Designing a minibinder against a bacterial LpdD-like protein

The target is a bacterial LpdD-like chaperone-like domain-containing protein.

Target sequence: MKRFPIKISKGRFKIEGLVQEIGQDILVSIWGGTHPHIGAVGIAIPRPSLRNPKKWSATSSNFTFVGHKEDTLVKNISEKLAAQLKRNVVVTAGVHWDGMTSREIKTIRNLAQKISDQILKKILLPHR

Starting binder sequence: SEEERRQRYLRLAERVERLQQRFDRENAGREDDPDVQGVQRFLEIALLKLLAKANGLDYDPNV

Modelled complex:
Amino acid sequence: MKRFPIKISKGRFKIEGLVQEIGQDILVSIWGGTHPHIGAVGIAIPRPSLRNPKKWSATSSNFTFVGHKEDTLVKNISEKLAAQLKRNVVVTAGVHWDGMTSREIKTIRNLAQKISDQILKKILLPHR
Amino acid sequence: SEEERRQRYLRLAERVERLQQRFDRENAGREDDPDVQGVQRFLEIALLKLLAKANGLDYDPNV
């Protein structure tokens, strides 16, 4: 079993997480901000792409707790990881900073894209 | 063999990772420069592609 933390930041925004390999499956938890929580869960499985069967994509489902908006975040991370690793992935996320502008919300979304590649790199590195 | 091919990809990945680390050191403080960001993205994609190949996978930056 392999378990490792992740961290990414830009300016005042710091996102932390924990990645756990459970056999072939991957469990990711991500949190950040003044009130860390779990706002949404995304679940993804790998599948061959319909357009090009030699490429892989993912089928996902997600659930958002009442009053939370992290559904796009967990969807994007879980689908990217499942497609790239050909493994089942579960992602939870809860991020909140008070007084976020539209520009800052975009920054958080861009950080989420980068965190997927950081996870991929750590999983694929040989000194496991 | 499969293990020999895996090791070749890992050796190449290690070299790209060292270049990435050197580039980041030489450009510390310039992280908001689009030209620096472009090179960082290029090196990260190259590294992920090599690591994926070593693991029998294919990395697609547009997924």

However plausible they seem, all structures and binding effects here are computed, not measured.

1. Q: Is a mutant with glutamate in place of Leu47 and leucine in place of Asp58 a stronger binder than the starting design? A: No, it is predicted to be equivalent, so the start remains the parent sequence. On the binder's second helix, Glu47 keeps leucine's packing against target Lys121 and adds a salt bridge. Binder Glu44 loses its own bridge to that lysine, so one charge pair may simply replace another. Loop position 58 only grazes target Gln84 either way.

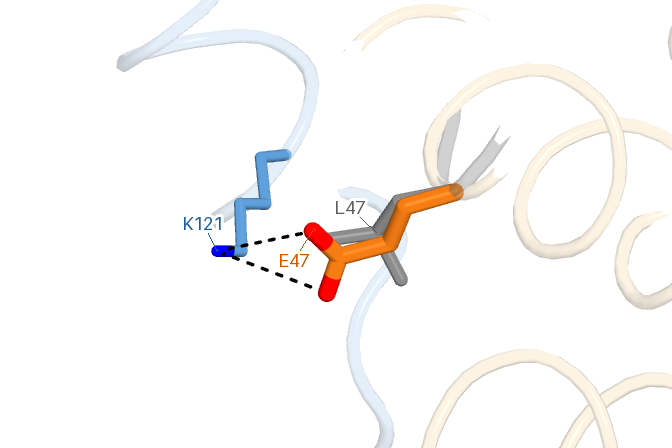
Glutamate in place of Leu47 beside target Lys121, with the old side chain gray, the new one orange and target residues blue. Each close-up shows one of several predicted models, with close polar atoms joined by dashes; the text follows the consensus of the predictions, so the two can differ.

2. Q: What's the verdict on alanine in place of Glu17 and aspartate in place of Ala52? A: Unfavourable, with much weaker predicted binding and no reliable model of the complex. Glu17, on the first helix, only brushes target Leu125, and Ala52, on the second, only brushes target Leu124. Such light contacts explain little, though a charge beside a greasy leucine could be costly.

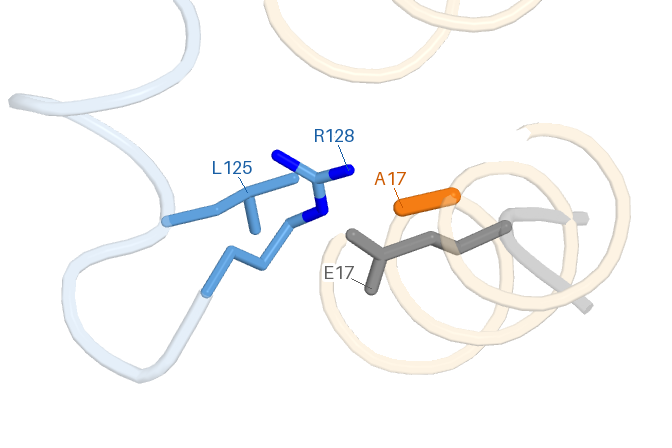
Alanine in place of Glu17, with target Leu125 and Arg128.

3. Q: Is isoleucine in place of Leu47, with glutamate in place of Leu51, an upgrade? A: No, a steep predicted downgrade, with no trustworthy placement on the target. In the parent, both leucines lie against target Lys121, and Leu51 also covers target Leu124 and Leu125. Burying a charge in that hydrophobic patch is the likelier problem, although the branched isoleucine may contribute.

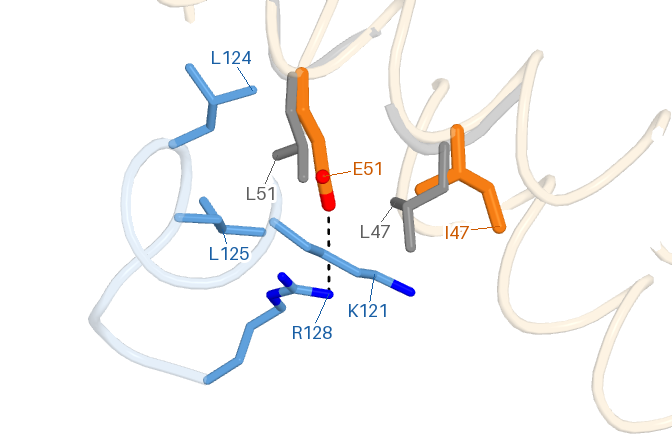
Glutamate in place of Leu51 and isoleucine in place of Leu47, with target Lys121, Leu124, Leu125 and Arg128.

4. Q: With phenylalanine in place of Ala52 and leucine in place of Asn55, would the binder lose grip? A: Yes, its predicted grip would loosen greatly, leaving its position uncertain. Asn55, at the end of the second helix, packs against target Leu124 and hydrogen-bonds to its backbone. Leucine's side chain cannot make that bond, and a ring at 52 may crowd the same spot.

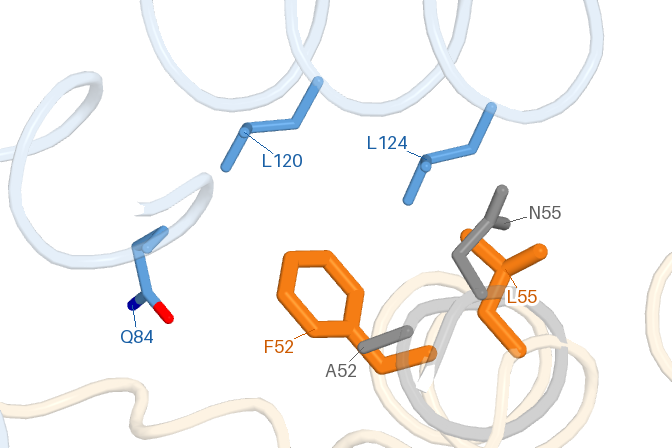
Phenylalanine in place of Ala52 and leucine in place of Asn55, with target Gln84, Leu120 and Leu124.

5. Q: What is the net effect of phenylalanine in place of Glu44, glycine in place of Ala52 and glutamate in place of Asp58? A: A net loss in predicted binding. Position 44, on the second helix, trades its salt bridge with target Lys121 for packing on target Asp117, and binder Tyr59 stops packing on that aspartate. Positions 52 and 58 remain marginal contacts. The ring may displace Tyr59, or glycine may weaken the helix.

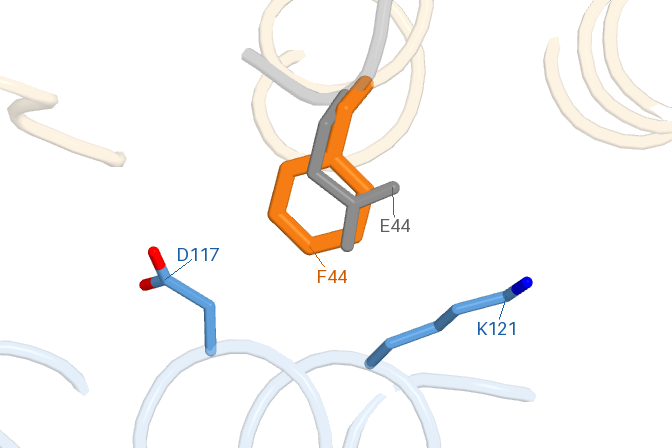
Phenylalanine in place of Glu44, with target Asp117 and Lys121.

6. Q: Is the binder worse with isoleucine in place of Val63? A: No, it is predicted to bind better, and this mutant becomes the parent sequence. At the tip of the binder's tail, valine only skims target Lys80, Ala83 and Gln84, whereas isoleucine settles against Gln84. This lone mutation earns the credit, probably because its extra carbon reaches the target's helix.

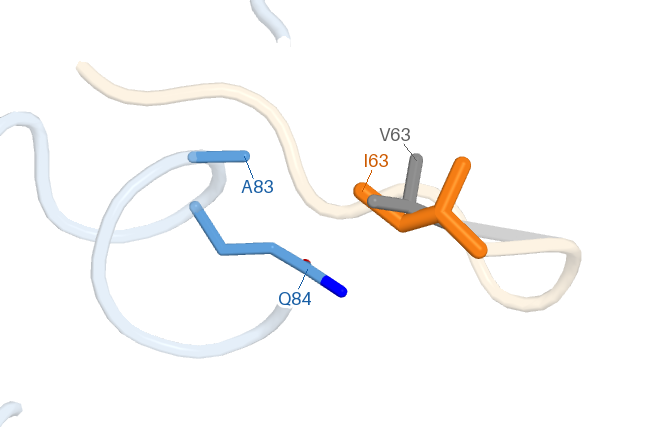
Isoleucine in place of Val63, with target Ala83 and Gln84.

7. Q: Is a mutant with arginine in place of Glu26, glutamate in place of Gln37 and threonine in place of Glu44 a stronger binder than the parent? A: Yes, stronger by prediction, and all three mutations carry forward. On the second helix, Gln37 has no lasting contact, but Glu37 forms salt bridges with target Lys10 and Lys114. Thr44 gives up the bridge to target Lys121 and packs on target Asp117, while binder Glu17 and Gln20 take up that lysine. Position 26 stays clear of the target. Better charge matching plausibly helps, though no mutation is tested alone.

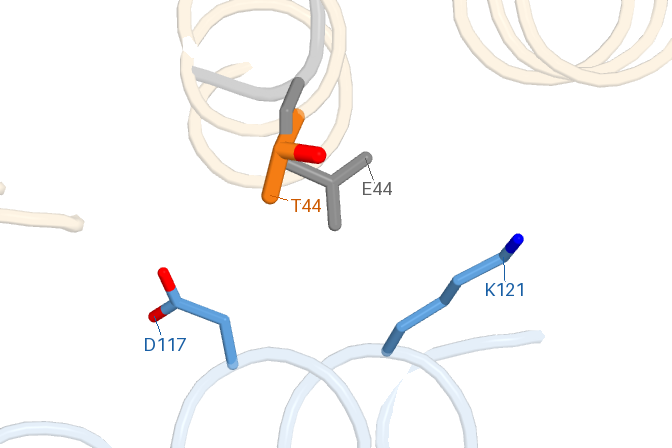
Threonine in place of Glu44, with target Asp117 and Lys121.

8. Q: What's the verdict on isoleucine in place of Asp32, phenylalanine in place of Leu57 and glycine in place of Ile63? A: Unfavourable: predicted binding falls sharply. In the loop between the helices, position 32 swaps a salt bridge with target Lys10 for packing alone. In the tail, Phe57 leaves leucine's seat on target Leu85 and Lys86 for Leu124, and Gly63 lets go of target Lys80 and Gln84. Any of these losses could matter.

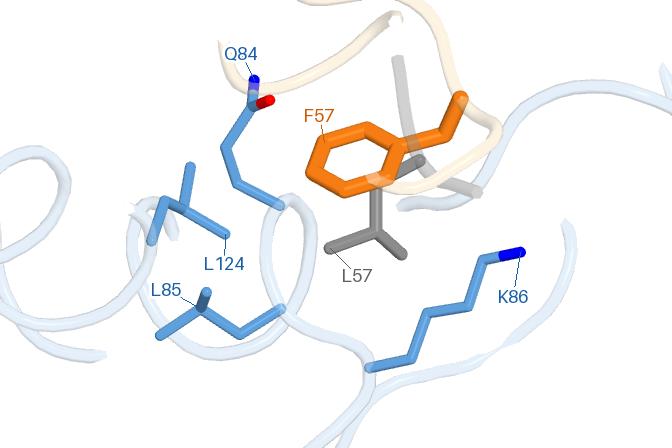
Phenylalanine in place of Leu57, with target Gln84, Leu85, Lys86 and Leu124.

9. Q: Is serine in place of Lys49, with valine in place of Ile63, an upgrade? A: No, a predicted downgrade. Position 49, on the second helix, has no stable target contact either way. Valine loses the packing on target Lys80 and Gln84 and the backbone hydrogen bond to Lys80. This mirrors mutant 6 and points to position 63; a new bridge from binder Arg41 to target Asp117 does not compensate.

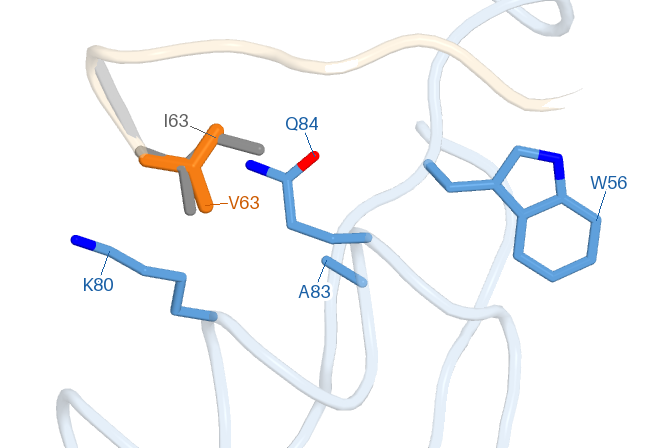
Valine in place of Ile63, with target Trp56, Lys80, Ala83 and Gln84.

10. Q: With arginine in place of both Leu19 and Asn55, would the binder lose grip? A: No, its predicted grip would tighten, making this the new parent sequence. Arg55 retains the packing and backbone hydrogen bond at target Leu124 and also bonds to the backbone of target Ile123. Arginine suits the exposed carbonyls at a helix's end, which may outweigh repulsion from nearby target Arg87 and the contacts that binder Glu17 and Leu51 lose with target Lys121. Position 19, on the first helix, makes no steady target contact but could help indirectly.

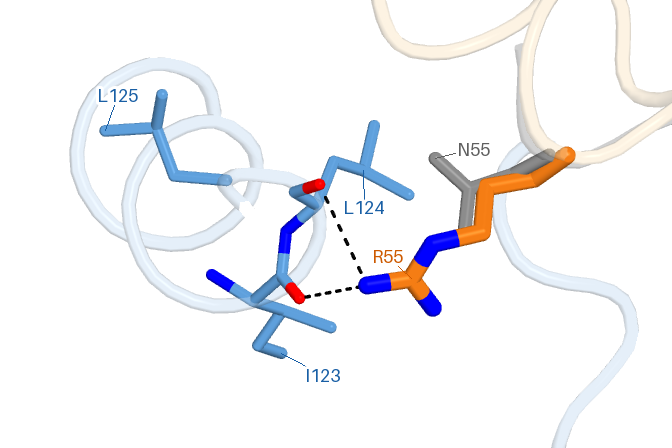
Arginine in place of Asn55, with target Ile123, Leu124 and Leu125.

11. Q: What is the net effect of methionine in place of Leu48? A: A large net loss in predicted binding. From the middle of the second helix, leucine packs across target Asp117, Leu120 and Lys121, but methionine misses Asp117. Farther off, binder Glu17, Gln20 and Glu37 lose contacts with target Leu125, Lys121 and Lys10, respectively, though Glu17 regains its bridge to Lys121. One mutation does all this, suggesting that leucine's branched shape seats the whole binder.

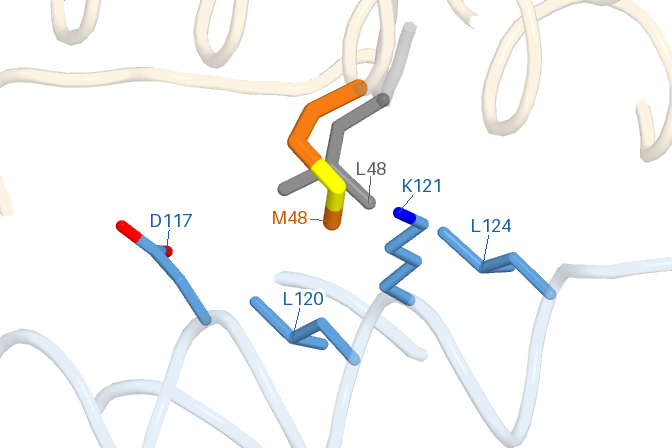
Methionine in place of Leu48, with target Asp117, Leu120, Lys121 and Leu124.

12. Q: Is the binder worse with leucine in place of Glu17, serine in place of Arg55 and threonine in place of Pro61? A: Yes, it is predicted to bind far worse, and no dependable bound arrangement emerges. In the parent, Glu17 rests on target Leu125, and Pro61, in the tail, grazes target Gln113. Serine is probably too short for arginine's bonds to the backbone of target Ile123 and Leu124, but the three effects cannot be separated.

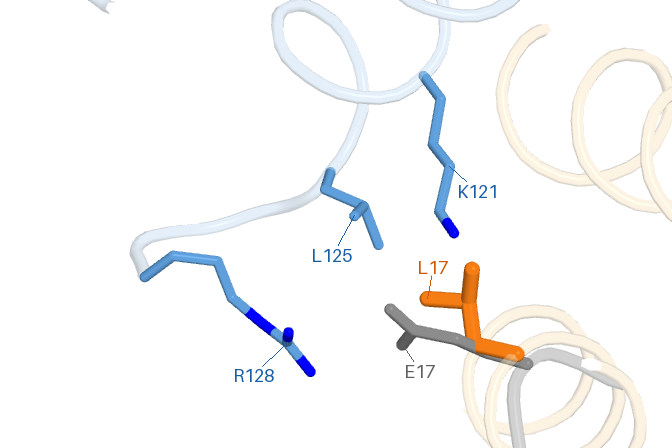
Leucine in place of Glu17, overlaid on the parent's pose, with target Lys121, Leu125 and Arg128.

13. Q: Is a mutant with glutamate in place of Gln20, aspartate in place of Glu37 and asparagine in place of Tyr59 a stronger binder? A: No, it is predicted to be much weaker. Glu20 turns a hydrogen bond with target Lys121 into a salt bridge, while the shorter Asp37 keeps target Lys114 but loses Lys10. Tyr59 packs on target Gln84, Asp117 and Leu120 and hydrogen-bonds to Gln113 and Asp117. Asparagine abandons that site for target Trp56 and Ala83, and binder Ile63 loses contacts too, suggesting that the ring anchors the tail.

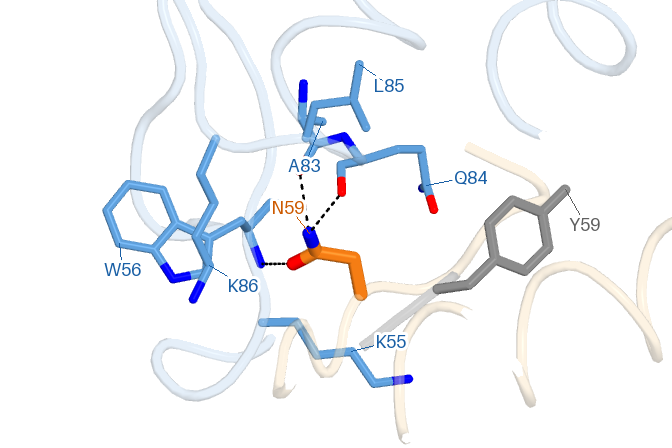
Asparagine in place of Tyr59, with the parent overlaid on the new pose, near target Trp56, Ala83 and Gln84.

14. Q: What's the verdict on phenylalanine in place of both Arg55 and Leu57, with tyrosine in place of Asp60? A: Unfavourable, with a large drop in predicted binding. Phe55 still packs on target Leu124 but loses the backbone hydrogen bonds. Phe57 again leaves target Leu85 and Lys86 for Leu124. Position 60 exchanges its backbone hydrogen bond to target Gln84 for packing on the target's Lys55. Together, the rings appear to pull the tail out of position.

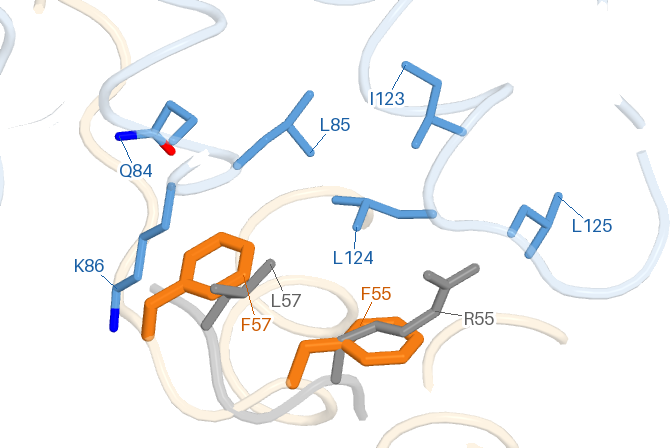
Phenylalanine in place of Leu57 and Arg55, with target Leu85, Lys86, Ile123 and Leu124.

15. Q: Is leucine in place of Tyr59, with threonine in place of Pro61, an upgrade? A: No, a major predicted downgrade. Leu59 keeps only the packing on target Gln84, losing Leu120 and the hydrogen bonds to Gln113 and Asp117. Thr61 loses proline's faint touch on Gln113. Hydrophobicity alone seems insufficient at 59, although removing proline may also loosen the tail.

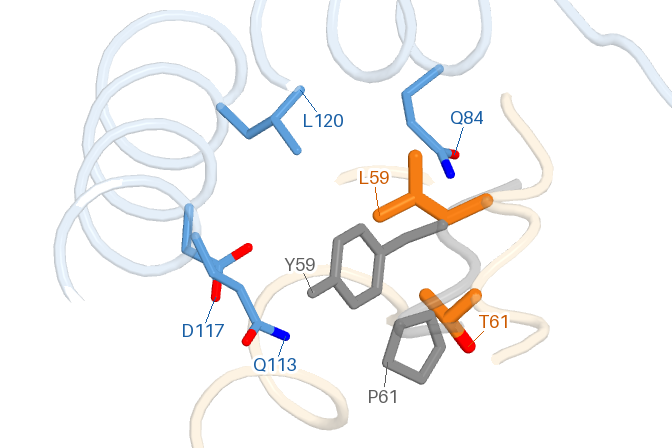
Leucine in place of Tyr59 and threonine in place of Pro61, with target Gln84, Gln113, Asp117 and Leu120.

16. Q: With arginine in place of Leu10, methionine in place of Leu51 and alanine in place of Leu57, would the binder lose grip? A: Yes, its predicted grip would loosen drastically, with no convincing docked structure. In the parent, Leu10 on the first helix covers target Pro126, Leu51 covers target Leu124 and Leu125, and Leu57 covers target Leu85 and Lys86. Changing charge, shape and size together probably disrupts this largely hydrophobic seam.

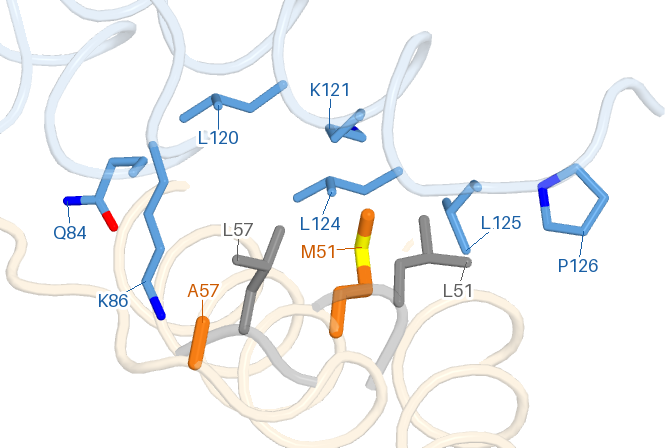
Methionine in place of Leu51 and alanine in place of Leu57, with target Lys86, Leu124 and Leu125.

17. Q: What is the net effect of lysine in place of Arg41, phenylalanine in place of Leu48 and alanine in place of Arg55? A: A heavy net loss in predicted binding. Lys41 loses a fleeting contact with target Gln113, and Ala55 makes no hydrogen bonds and hardly reaches target Leu124. Phe48 touches the same residues as leucine, yet the distant contacts shift just as in mutant 11. Both a poor fit at 48 and the lost bonds at 55 are plausible causes.

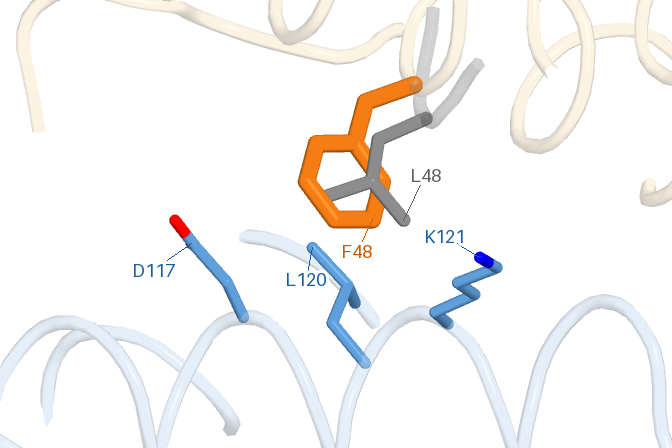
Phenylalanine in place of Leu48, with target Asp117, Leu120 and Lys121.

The best design overall is mutant 10, predicted to bind far better than the start. It carries Arg19, Arg26, Glu37, Thr44, Arg55 and Ile63.

Final binder sequence: SEEERRQRYLRLAERVERRQQRFDRRNAGREDDPDVEGVQRFLTIALLKLLAKARGLDYDPNI

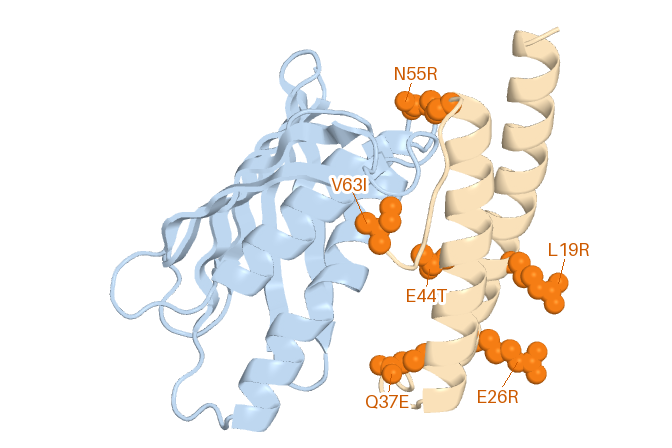
The final complex, with the target pale blue, the binder pale orange and side chains that differ from the start as orange spheres.

What does this target want from a binder? The predictions favour leucines at binder positions 48 and 51, against the target stretch from Asp117 to Leu125, flanked by Leu10 on target Pro126 and Leu57 on target Leu85 and Lys86. At 55 they favour a hydrogen-bond donor that reaches the backbone of target Ile123 and Leu124, with arginine in the best design. In the tail, they favour Tyr59 for both packing and hydrogen bonding, the backbone bond from Asp60 to target Gln84, and isoleucine over valine at 63. Around the edge, acidic side chains at 32 and 37 complement target Lys10 and Lys114, and Gln20 bonds to target Lys121.

The predictions argue against replacing Leu48, even with methionine. With less certainty, because these mutations come in groups, they also disfavour a charge at 51, a replacement for Ala52, a small or hydrophobic side chain at 55, a ring at 57 and the loss of tyrosine at 59.